The target is an RNA polymerase alpha subunit C-terminal domain-containing protein from Chitinophagaceae.

Target sequence: MDRYAPDIIHIQRSIAHFDLKKCQALAGWLAGHIQAMEIDKQLYKVSIEQLNLSTRALHVLRYNDIITIGQLLKKAVNWDDIKVLKGAGEKVLNEIKQKVDELRQTQ

Starting nanobody sequence: QVQLQESGGGLVQAGGSLRLSCAASGSSISRYYMGWYRQAPGKQRELVAVIIIGVTSDADSVKGRFTISRDNAKNTVYLQMDSLRPEDTAVYYCNALPRLNPAENYWGQGTQVTVSS

Predicted starting complex, target first:
């Protein structure tokens, strides 16, 4: 049966004896977690123009095919990939780094 | 903990506008996904618009007609609803969802919006 992955089965076994109160608490946490994932999915589609970046920084990002917040954050997973953006000087890179850090500080 | 109080709902004719407010107390709204959701009779609650750190997104069902905004000094979030349609009739809820601890998800009591033809 391919209904559940092994990690899901492990979780199910771990919680099988929870009382109702624990189950309700876990369900609440999971609902909020899923909600946050859906919100992040919406925000990742948003244009980088909403980031209030300088015209120069926006131009650099667009030149490198980064036009959405999701694309920017994906590229910024490894900061070395941002450092090599074509057309980016130190001032632009620092601006981009500051904005990425602002977006991530919600964690 | 944050407490949320919605206001601004009411009855409005199709094509009209309303502005909803969500006043927060107990914690800064800057630490949350702040959003507006709605629930019509017989339907599931759905996301209408969300704002975090000045970045906003509206749902496809209301695209271009609703605008979420915030005033951090007043600790308040707004939903400007324009070009209202009868299908926008619902209870509108303000929501504060911390990204690090979703179990502290907070909801207002809701405000009724009724759009007549």
């Amino acid at each position: 049966m391919d209904r559940y992955a092994p990690d899901i089965i492990h979780i199910q076994r771990s919680i099988a004896h929870f009382d109702l109160k624990k189950c309700q608490a876990l369900a609440g946490w999971l609902a909020g977690h899923i909600q946050a994932m859906e919100i992040d999915k919406q925000l990742y589609k948003v244009s980088i123009e909403q980031l209030n970046l300088s015209t120069r920084a926006l131009h650099v990002l667009r030149y490198n095919d980064i036009i959405t917040i999701g694309q920017l954050l994906k590229k910024a997973v490894n900061w070395d990939d941002i450092k090599v953006l074509k057309g980016a000087g130190e001032k632009v890179l620092n601006e981009i780094k500051q904005k990425v850090d602002e977006l991530r500080q919600t964690q | 903990q944050v407490q949320l109080q919605e206001s601004g709902g009411g009855l409005v004719q199709a094509g009209g506008s309303l502005r909803l407010s969500c006043a927060a107390s107990g914690s800064s709204i800057s630490r949350y996904y702040m959003g507006w959701y709605r629930q019509a009779p017989g339907k599931q609650r759905e996301l209408v618009a969300v704002i975090i750190i000045g970045v906003t997104s509206d749902a496809d069902s209301v695209k271009g007609r609703f605008t979420i905004s915030r005033d951090n000094a007043k600790n308040t979030v707004y939903l400007q609803m324009d070009s209202l349609r009868p299908e926008d009739t619902a209870v509108y809820y303000c929501n504060a969802l911390p990204r690090l601890n979703p179990a502290e998800n907070y909801w207002g009591q809701g405000t009724q919006v009724t759009v007549s033809s």

All structures here are predicted, and the binding outcomes are computed from them rather than measured.

With isoleucine in place of both Leu97 and Arg99 in the binder's CDR3, predicted binding is far weaker than for the starting design, which remains the reference. Leu97 rests against target Gly32, Gln35 and Ala36, while Arg99 forms a salt bridge with target Asp40. The variant yields no reliable pose, so the loss of that charge pair is only a possible cause.

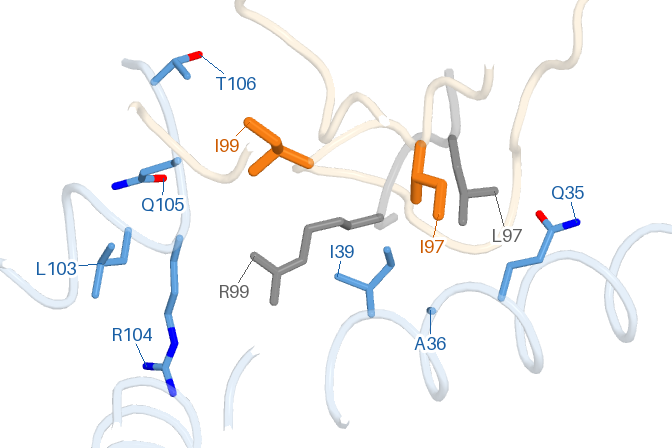
Isoleucine replaces Leu97 and Arg99 (old side chains gray, new orange), with target residues including Gln35, Ala36 and Ile39 in blue. Dashes in these pictures mark polar contacts in a single prediction; the text counts only contacts that most of the models share.

The model suggests that leucine in place of Ile53 and threonine in place of Gly54, both in CDR2, leave affinity higher than before. Leucine keeps the contact with target Glu102 and trades Thr106 for Leu103. Where glycine only grazes target Gln50, threonine hydrogen-bonds to its backbone, which may anchor the loop. Both replacements enter the reference.

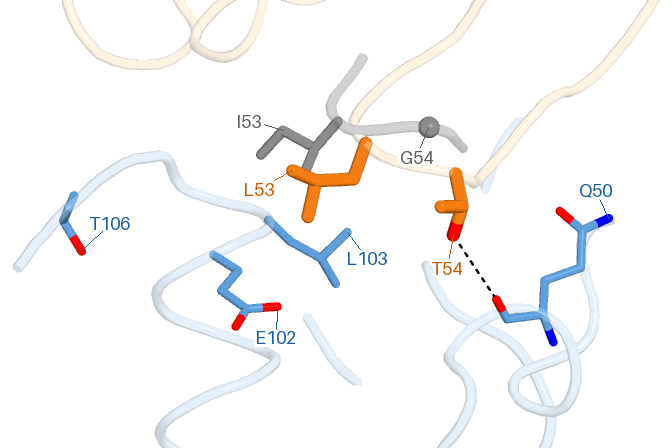
Leucine replaces Ile53 and threonine Gly54, near target Gln50, Glu102 and Leu103.

In silico, serine in place of Tyr33 in CDR1 and tyrosine in place of Val55 in CDR2 should lower affinity. Serine gives up packing against target Ile39 and Leu43 and a hydrogen bond to Asp40. Tyr55 reaches more of the target than valine and bonds to its Gln50 backbone, but binder Thr54 loses that bond. The added packing apparently cannot cover the losses.

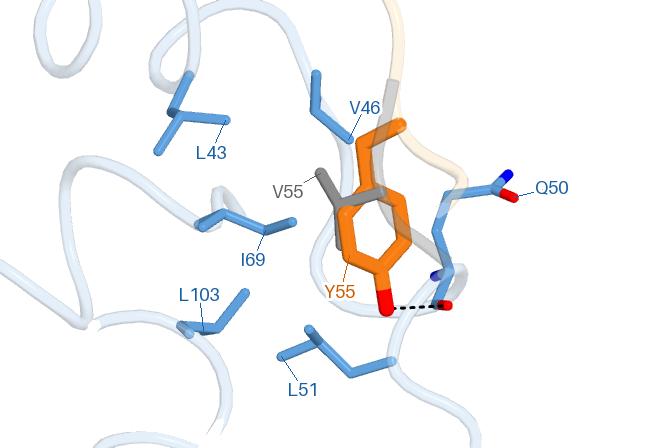
Tyrosine replaces Val55 among target Val46, Gln50, Leu51 and Ile69.

The variant with valine in place of Ile52 and alanine in place of Ser57 is predicted to perform better than the reference. Both old CDR2 residues merely brush the target, whereas valine settles against its Leu43 and Thr106, and alanine against its Gln42. Binder Tyr33 and Arg99 also gain contact with target Ala36, suggesting that smaller side chains allow closer seating. Both replacements are carried forward.

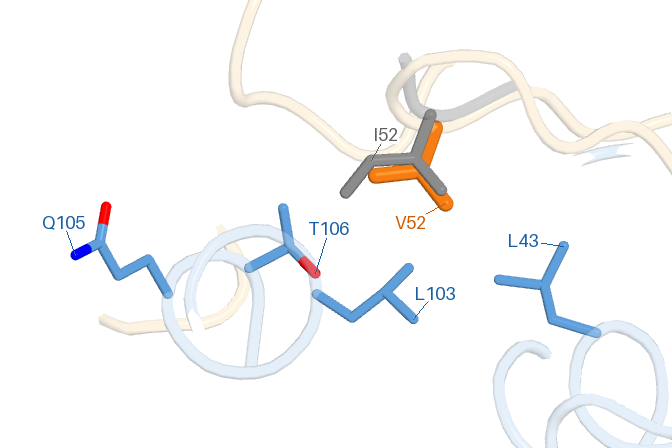
Valine replaces Ile52 near target Leu43 and Thr106.

With glutamate in place of Asp58 in CDR2 and aspartate in place of Glu104 in CDR3, predicted binding is about the same as for the reference. Neither position has a lasting target contact before or after, and both keep their charge. The reference stays unchanged.

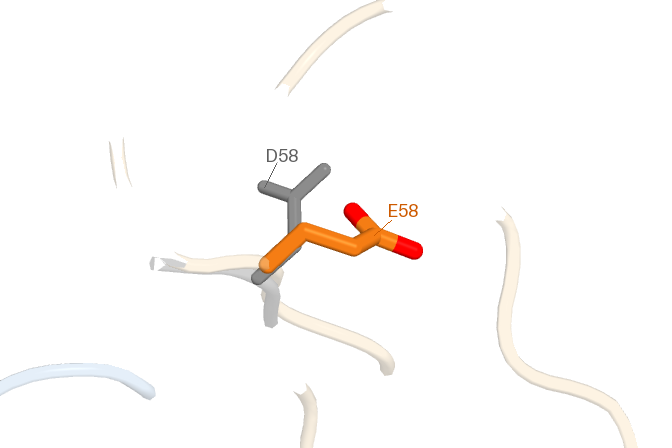
Glutamate replaces Asp58, with no target residue close enough to draw.

The model suggests that threonine in place of Ser28 in CDR1, with asparagine in place of Pro98 and lysine in place of Arg99 in CDR3, leaves affinity higher than before. Positions 28 and 98 make no steady target contact. Lysine retains the salt bridge to target Asp40 and the contact with Gln107, while releasing Ala36 and Thr106. Binder Tyr33, Tyr37 and Leu100 gain packing against target Leu43, Gln35 and Gln105, respectively, so the benefit may be indirect. All three replacements join the reference.

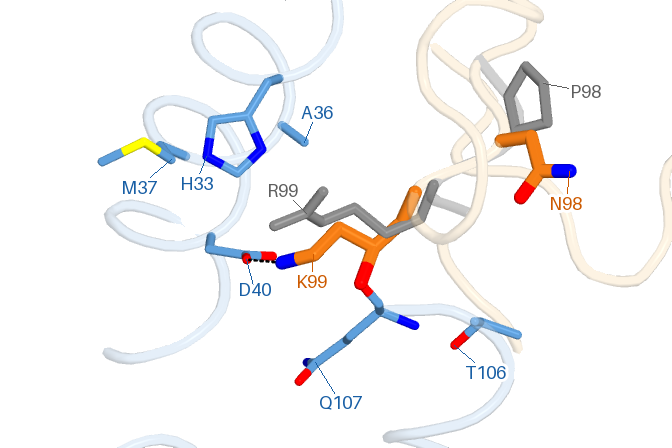
Lysine replaces Arg99 and asparagine Pro98, with target Ala36, Asp40 and Gln107.

In silico, tyrosine in place of Thr54 and aspartate in place of Pro102 in CDR3 should lower affinity sharply. Tyrosine exchanges the backbone bond to target Gln50 for contacts with Leu51 and Glu102. Aspartate bonds to target Trp29 but abandons proline's packing against Gly32 and His33. Binder Tyr33 also loses contacts, implying a wider disturbance.

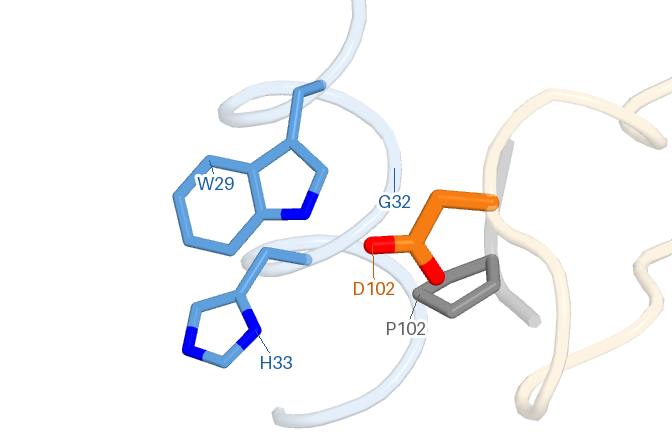
Aspartate replaces Pro102 beside target Trp29, Gly32 and His33.

The variant with tryptophan in place of Tyr33, leucine in place of Thr56 in CDR2 and valine in place of Leu97 is predicted to perform far worse than the reference. Tryptophan keeps most of tyrosine's packing but bonds to the target's Thr106 backbone instead of Asp40. The shorter valine loses target Gln35 and Ala36. Position 56 still bonds to target Gln50 through its own backbone, although binder Thr54 lets go.

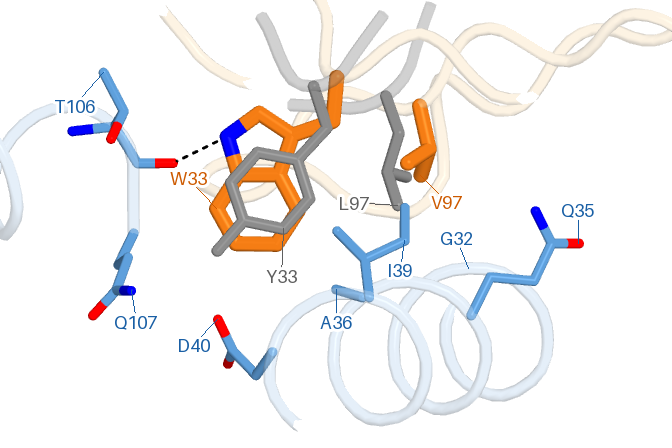
Tryptophan replaces Tyr33 and valine Leu97, near target Gly32, Asp40 and Thr106.

With arginine in place of Tyr33, methionine in place of Leu53 and threonine in place of Pro102, computed binding roughly matches the reference, which is retained. Arginine packs less widely than tyrosine but forms a salt bridge with target Asp40 and bonds to the Ala36 backbone. Methionine keeps leucine's partners, and threonine adds hydrogen bonds along the patch that proline covers. Each may be doing enough of its predecessor's job.

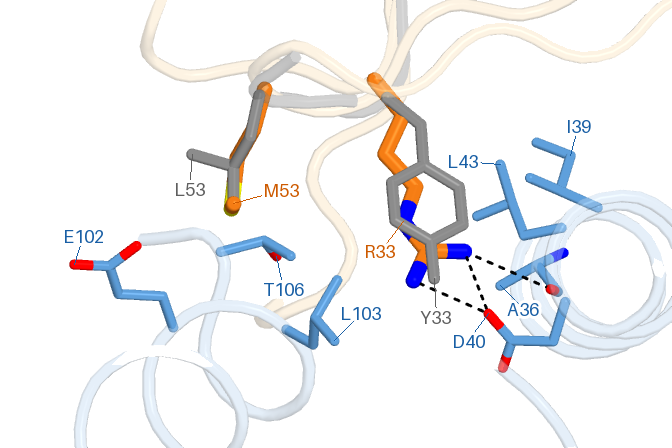
Arginine replaces Tyr33 and methionine Leu53, near target Asp40, Glu102 and Leu103.

The model suggests that glycine in place of Val55 and leucine in place of Asn105 in CDR3 leave affinity much lower than before. Glycine has no side chain to cover the hydrophobic target residues Val46 and Ile69. Leucine swaps a hydrogen bond to target Gln35 for contact with Ala31, and binder Tyr33 loses its bond to target Asp40.

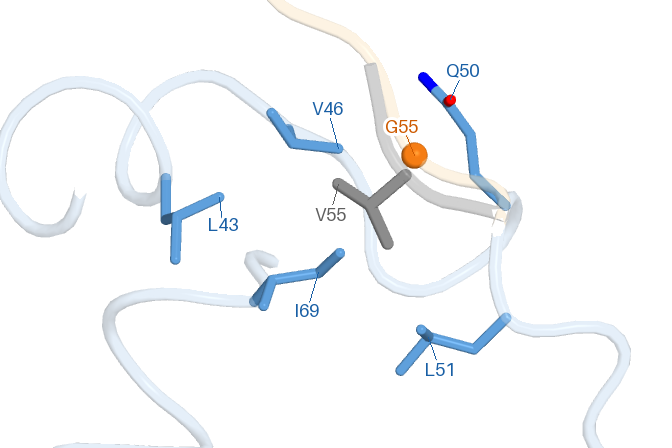
Glycine replaces Val55 opposite target Val46 and Ile69.

In silico, glycine in place of Asn95 and serine in place of Lys99, both in CDR3, should reduce affinity greatly. Asparagine's hydrogen bond to target Gln35 and lysine's salt bridge to target Asp40 disappear. Binder Tyr33 also parts from that aspartate. A new salt bridge between binder Asp60 and target Lys45 seems a poor substitute.

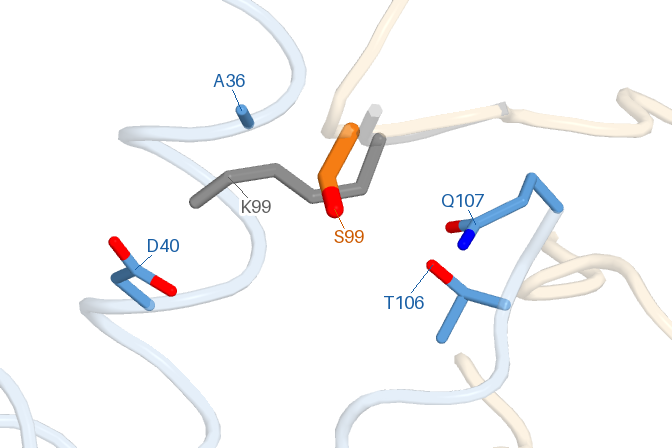
Serine replaces Lys99 near target Ala36 and Asp40.

The variant with glutamine in place of Tyr33 and tyrosine in place of Leu97 is expected to perform worse than the reference. Glutamine touches target Ile39 and bonds to the Thr106 backbone, but misses Asp40. Tyr97 retains leucine's partners, yet binder Pro102 loses its packing, perhaps because the larger ring shifts CDR3.

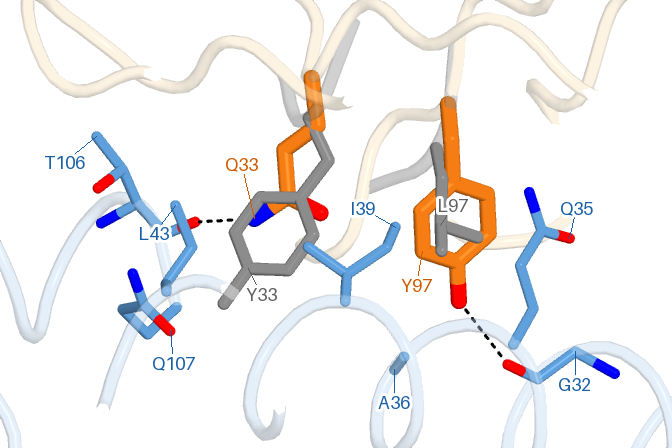
Glutamine replaces Tyr33 and tyrosine Leu97, near target Gly32, Ile39 and Thr106.

With serine in place of Thr54 and histidine in place of Asn95, modelled binding is weaker than for the reference. Both hydrogen bonds survive, to target Gln50 and Gln35 respectively. Histidine also packs against Gln35, while the binder's framework residue Tyr37 ceases to. These small shifts do not clearly explain the decline.

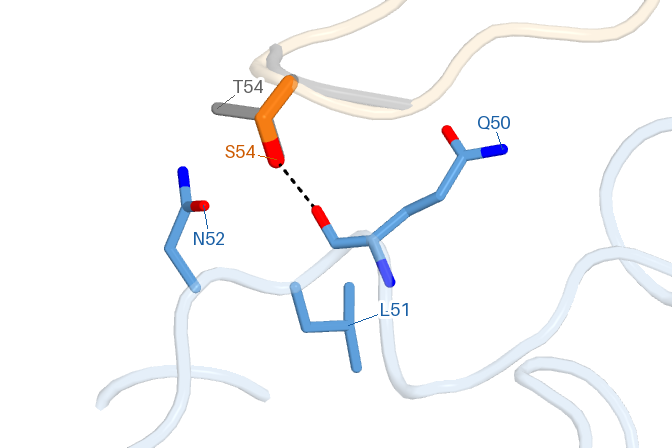
Serine replaces Thr54 beside target Gln50, Leu51 and Asn52.

The model suggests that tyrosine in place of Leu53 and valine in place of Asn105 leave affinity lower than before. Tyrosine loses target Leu103, and neighbouring binder Thr54 loses its bond to target Gln50, as though the ring fits less well than an aliphatic chain. Valine's side chain cannot reproduce asparagine's hydrogen bond to target Gln35.

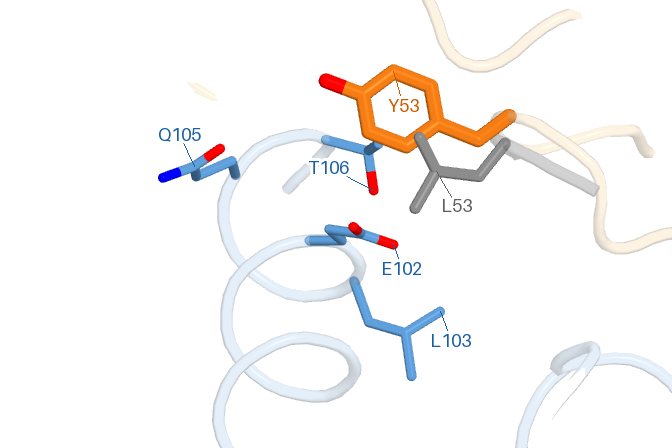
Tyrosine replaces Leu53 near target Glu102, Leu103 and Thr106.

In silico, valine in place of Leu97, isoleucine in place of Asn101 and leucine in place of Pro102 should lower affinity. Leu102 preserves proline's contacts, and position 101 has little contact to lose. Valine, however, scarcely reaches the target helix, and binder Tyr33 loses its bond to target Asp40. The shortening at position 97 is a plausible cause, though it is not isolated.

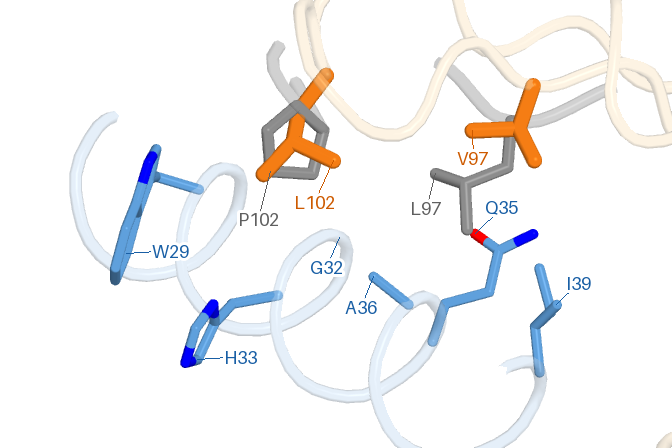
Leucine replaces Pro102 and valine Leu97, along target Trp29, Gly32 and Gln35.

The variant with threonine in place of Arg31 in CDR1, serine in place of Leu100 in CDR3 and leucine in place of Asn105 is predicted to perform on par with the reference, and is not adopted. Arginine's hydrogen bond to target Gln105 and most packing at position 100 are lost, while Leu105 again trades target Gln35 for Ala31. This tolerance points to binder Gly55 as the likelier source of the large loss in the earlier trial with Leu105.

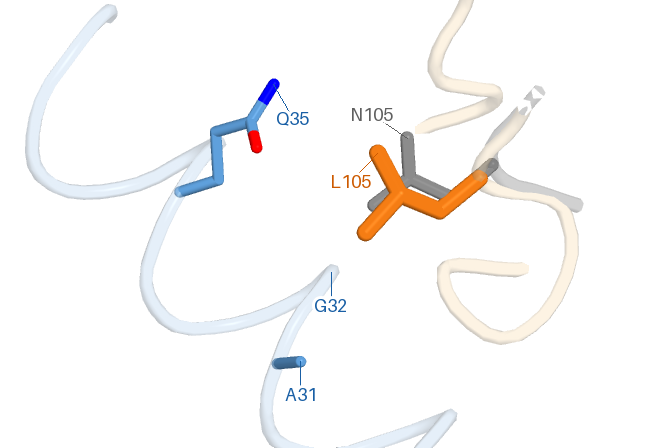
Leucine replaces Asn105 beside target Ala31 and Gln35.

With serine in place of Ala57 and arginine in place of Lys99, predicted binding is about the same as for the reference, which stands. Serine loosens the contact with target Gln42, while arginine keeps the Asp40 salt bridge and regains Ala36 and Thr106. Both restore starting residues, so the earlier gains may owe more to the accompanying replacements, unless opposing effects cancel here.

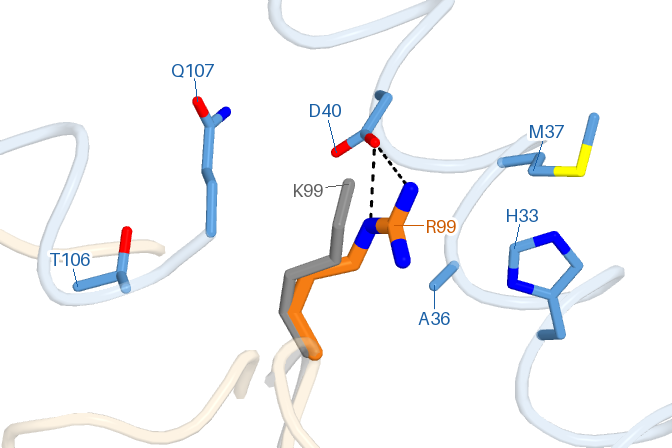
Arginine replaces Lys99 near target Ala36, Asp40 and Thr106.

The model suggests that phenylalanine in place of Tyr33, glutamate in place of Leu97 and isoleucine in place of Ala103 in CDR3 leave affinity far lower than before. No dependable pose emerges, so any explanation is conjecture. Phenylalanine lacks a hydroxyl for target Asp40, glutamate brings charge to a packing site, and isoleucine adds bulk where alanine meets target Trp29.

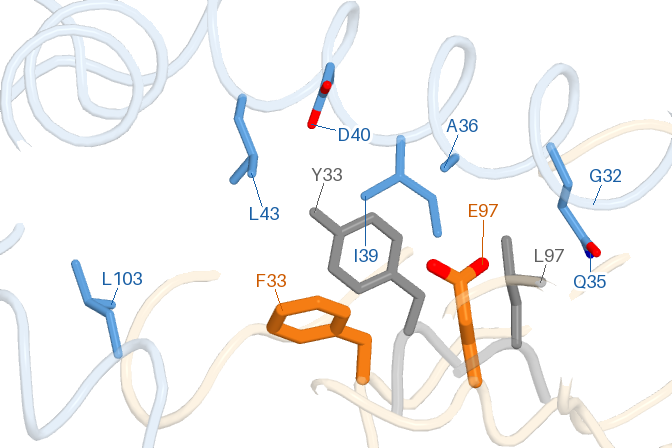
Phenylalanine replaces Tyr33 and glutamate Leu97, with target Gln35, Ala36 and Asp40.

In silico, proline in place of Asn101 and aspartate in place of Pro102 should lower affinity. Neither new residue holds a target contact, so Pro102's packing against target Trp29, Gly32 and His33 is forfeited. Binder Tyr33 also loses target Leu43. A carboxylate, costly to strip of water, may suit the Trp29 patch poorly.

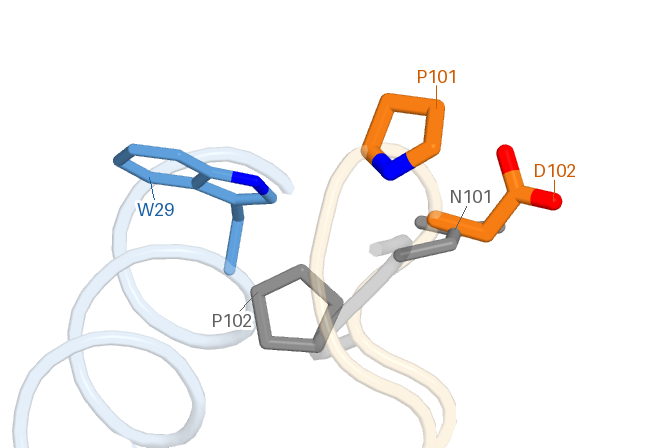
Aspartate replaces Pro102 and proline Asn101, with target Trp29 and the old binder overlaid on the new pose.

The best design overall, predicted to bind far better than the start, carries Thr28, Val52, Leu53, Thr54, Ala57, Asn98 and Lys99.

Final sequence: QVQLQESGGGLVQAGGSLRLSCAASGSTISRYYMGWYRQAPGKQRELVAVIVLTVTADADSVKGRFTISRDNAKNTVYLQMDSLRPEDTAVYYCNALNKLNPAENYWGQGTQVTVSS

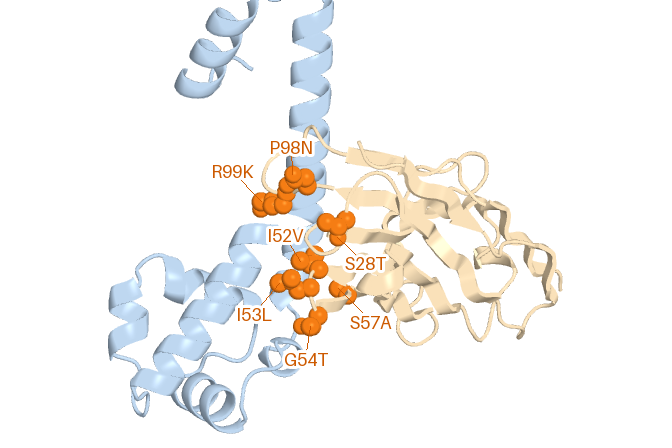
The final complex shows the target in pale blue, the binder in pale orange and the changed side chains as orange spheres.

The predictions favor a binder that engages target Asp40 from both positions 33 and 99. Tyrosine at 33 combines that bond with broad packing, arginine appears tolerable there, and either lysine or arginine serves at 99. In CDR3, they favor Leu97 against target Gly32, Gln35 and Ala36, Asn95 bonded to target Gln35, and proline or perhaps threonine at 102 against target Trp29. In CDR2, they favor moderate aliphatic side chains: Val52 on target Leu43, leucine or methionine at 53 on target Leu103, and Val55 on target Val46 and Ile69, with Thr54 bonding to the target's Gln50 backbone.

They disfavor losing either Asp40 interaction, replacing Leu97, removing the side chain at 55, introducing tyrosine at 53 to 55, or placing aspartate at 102. Because every trial combines replacements, these preferences are inferences from the trials as a whole.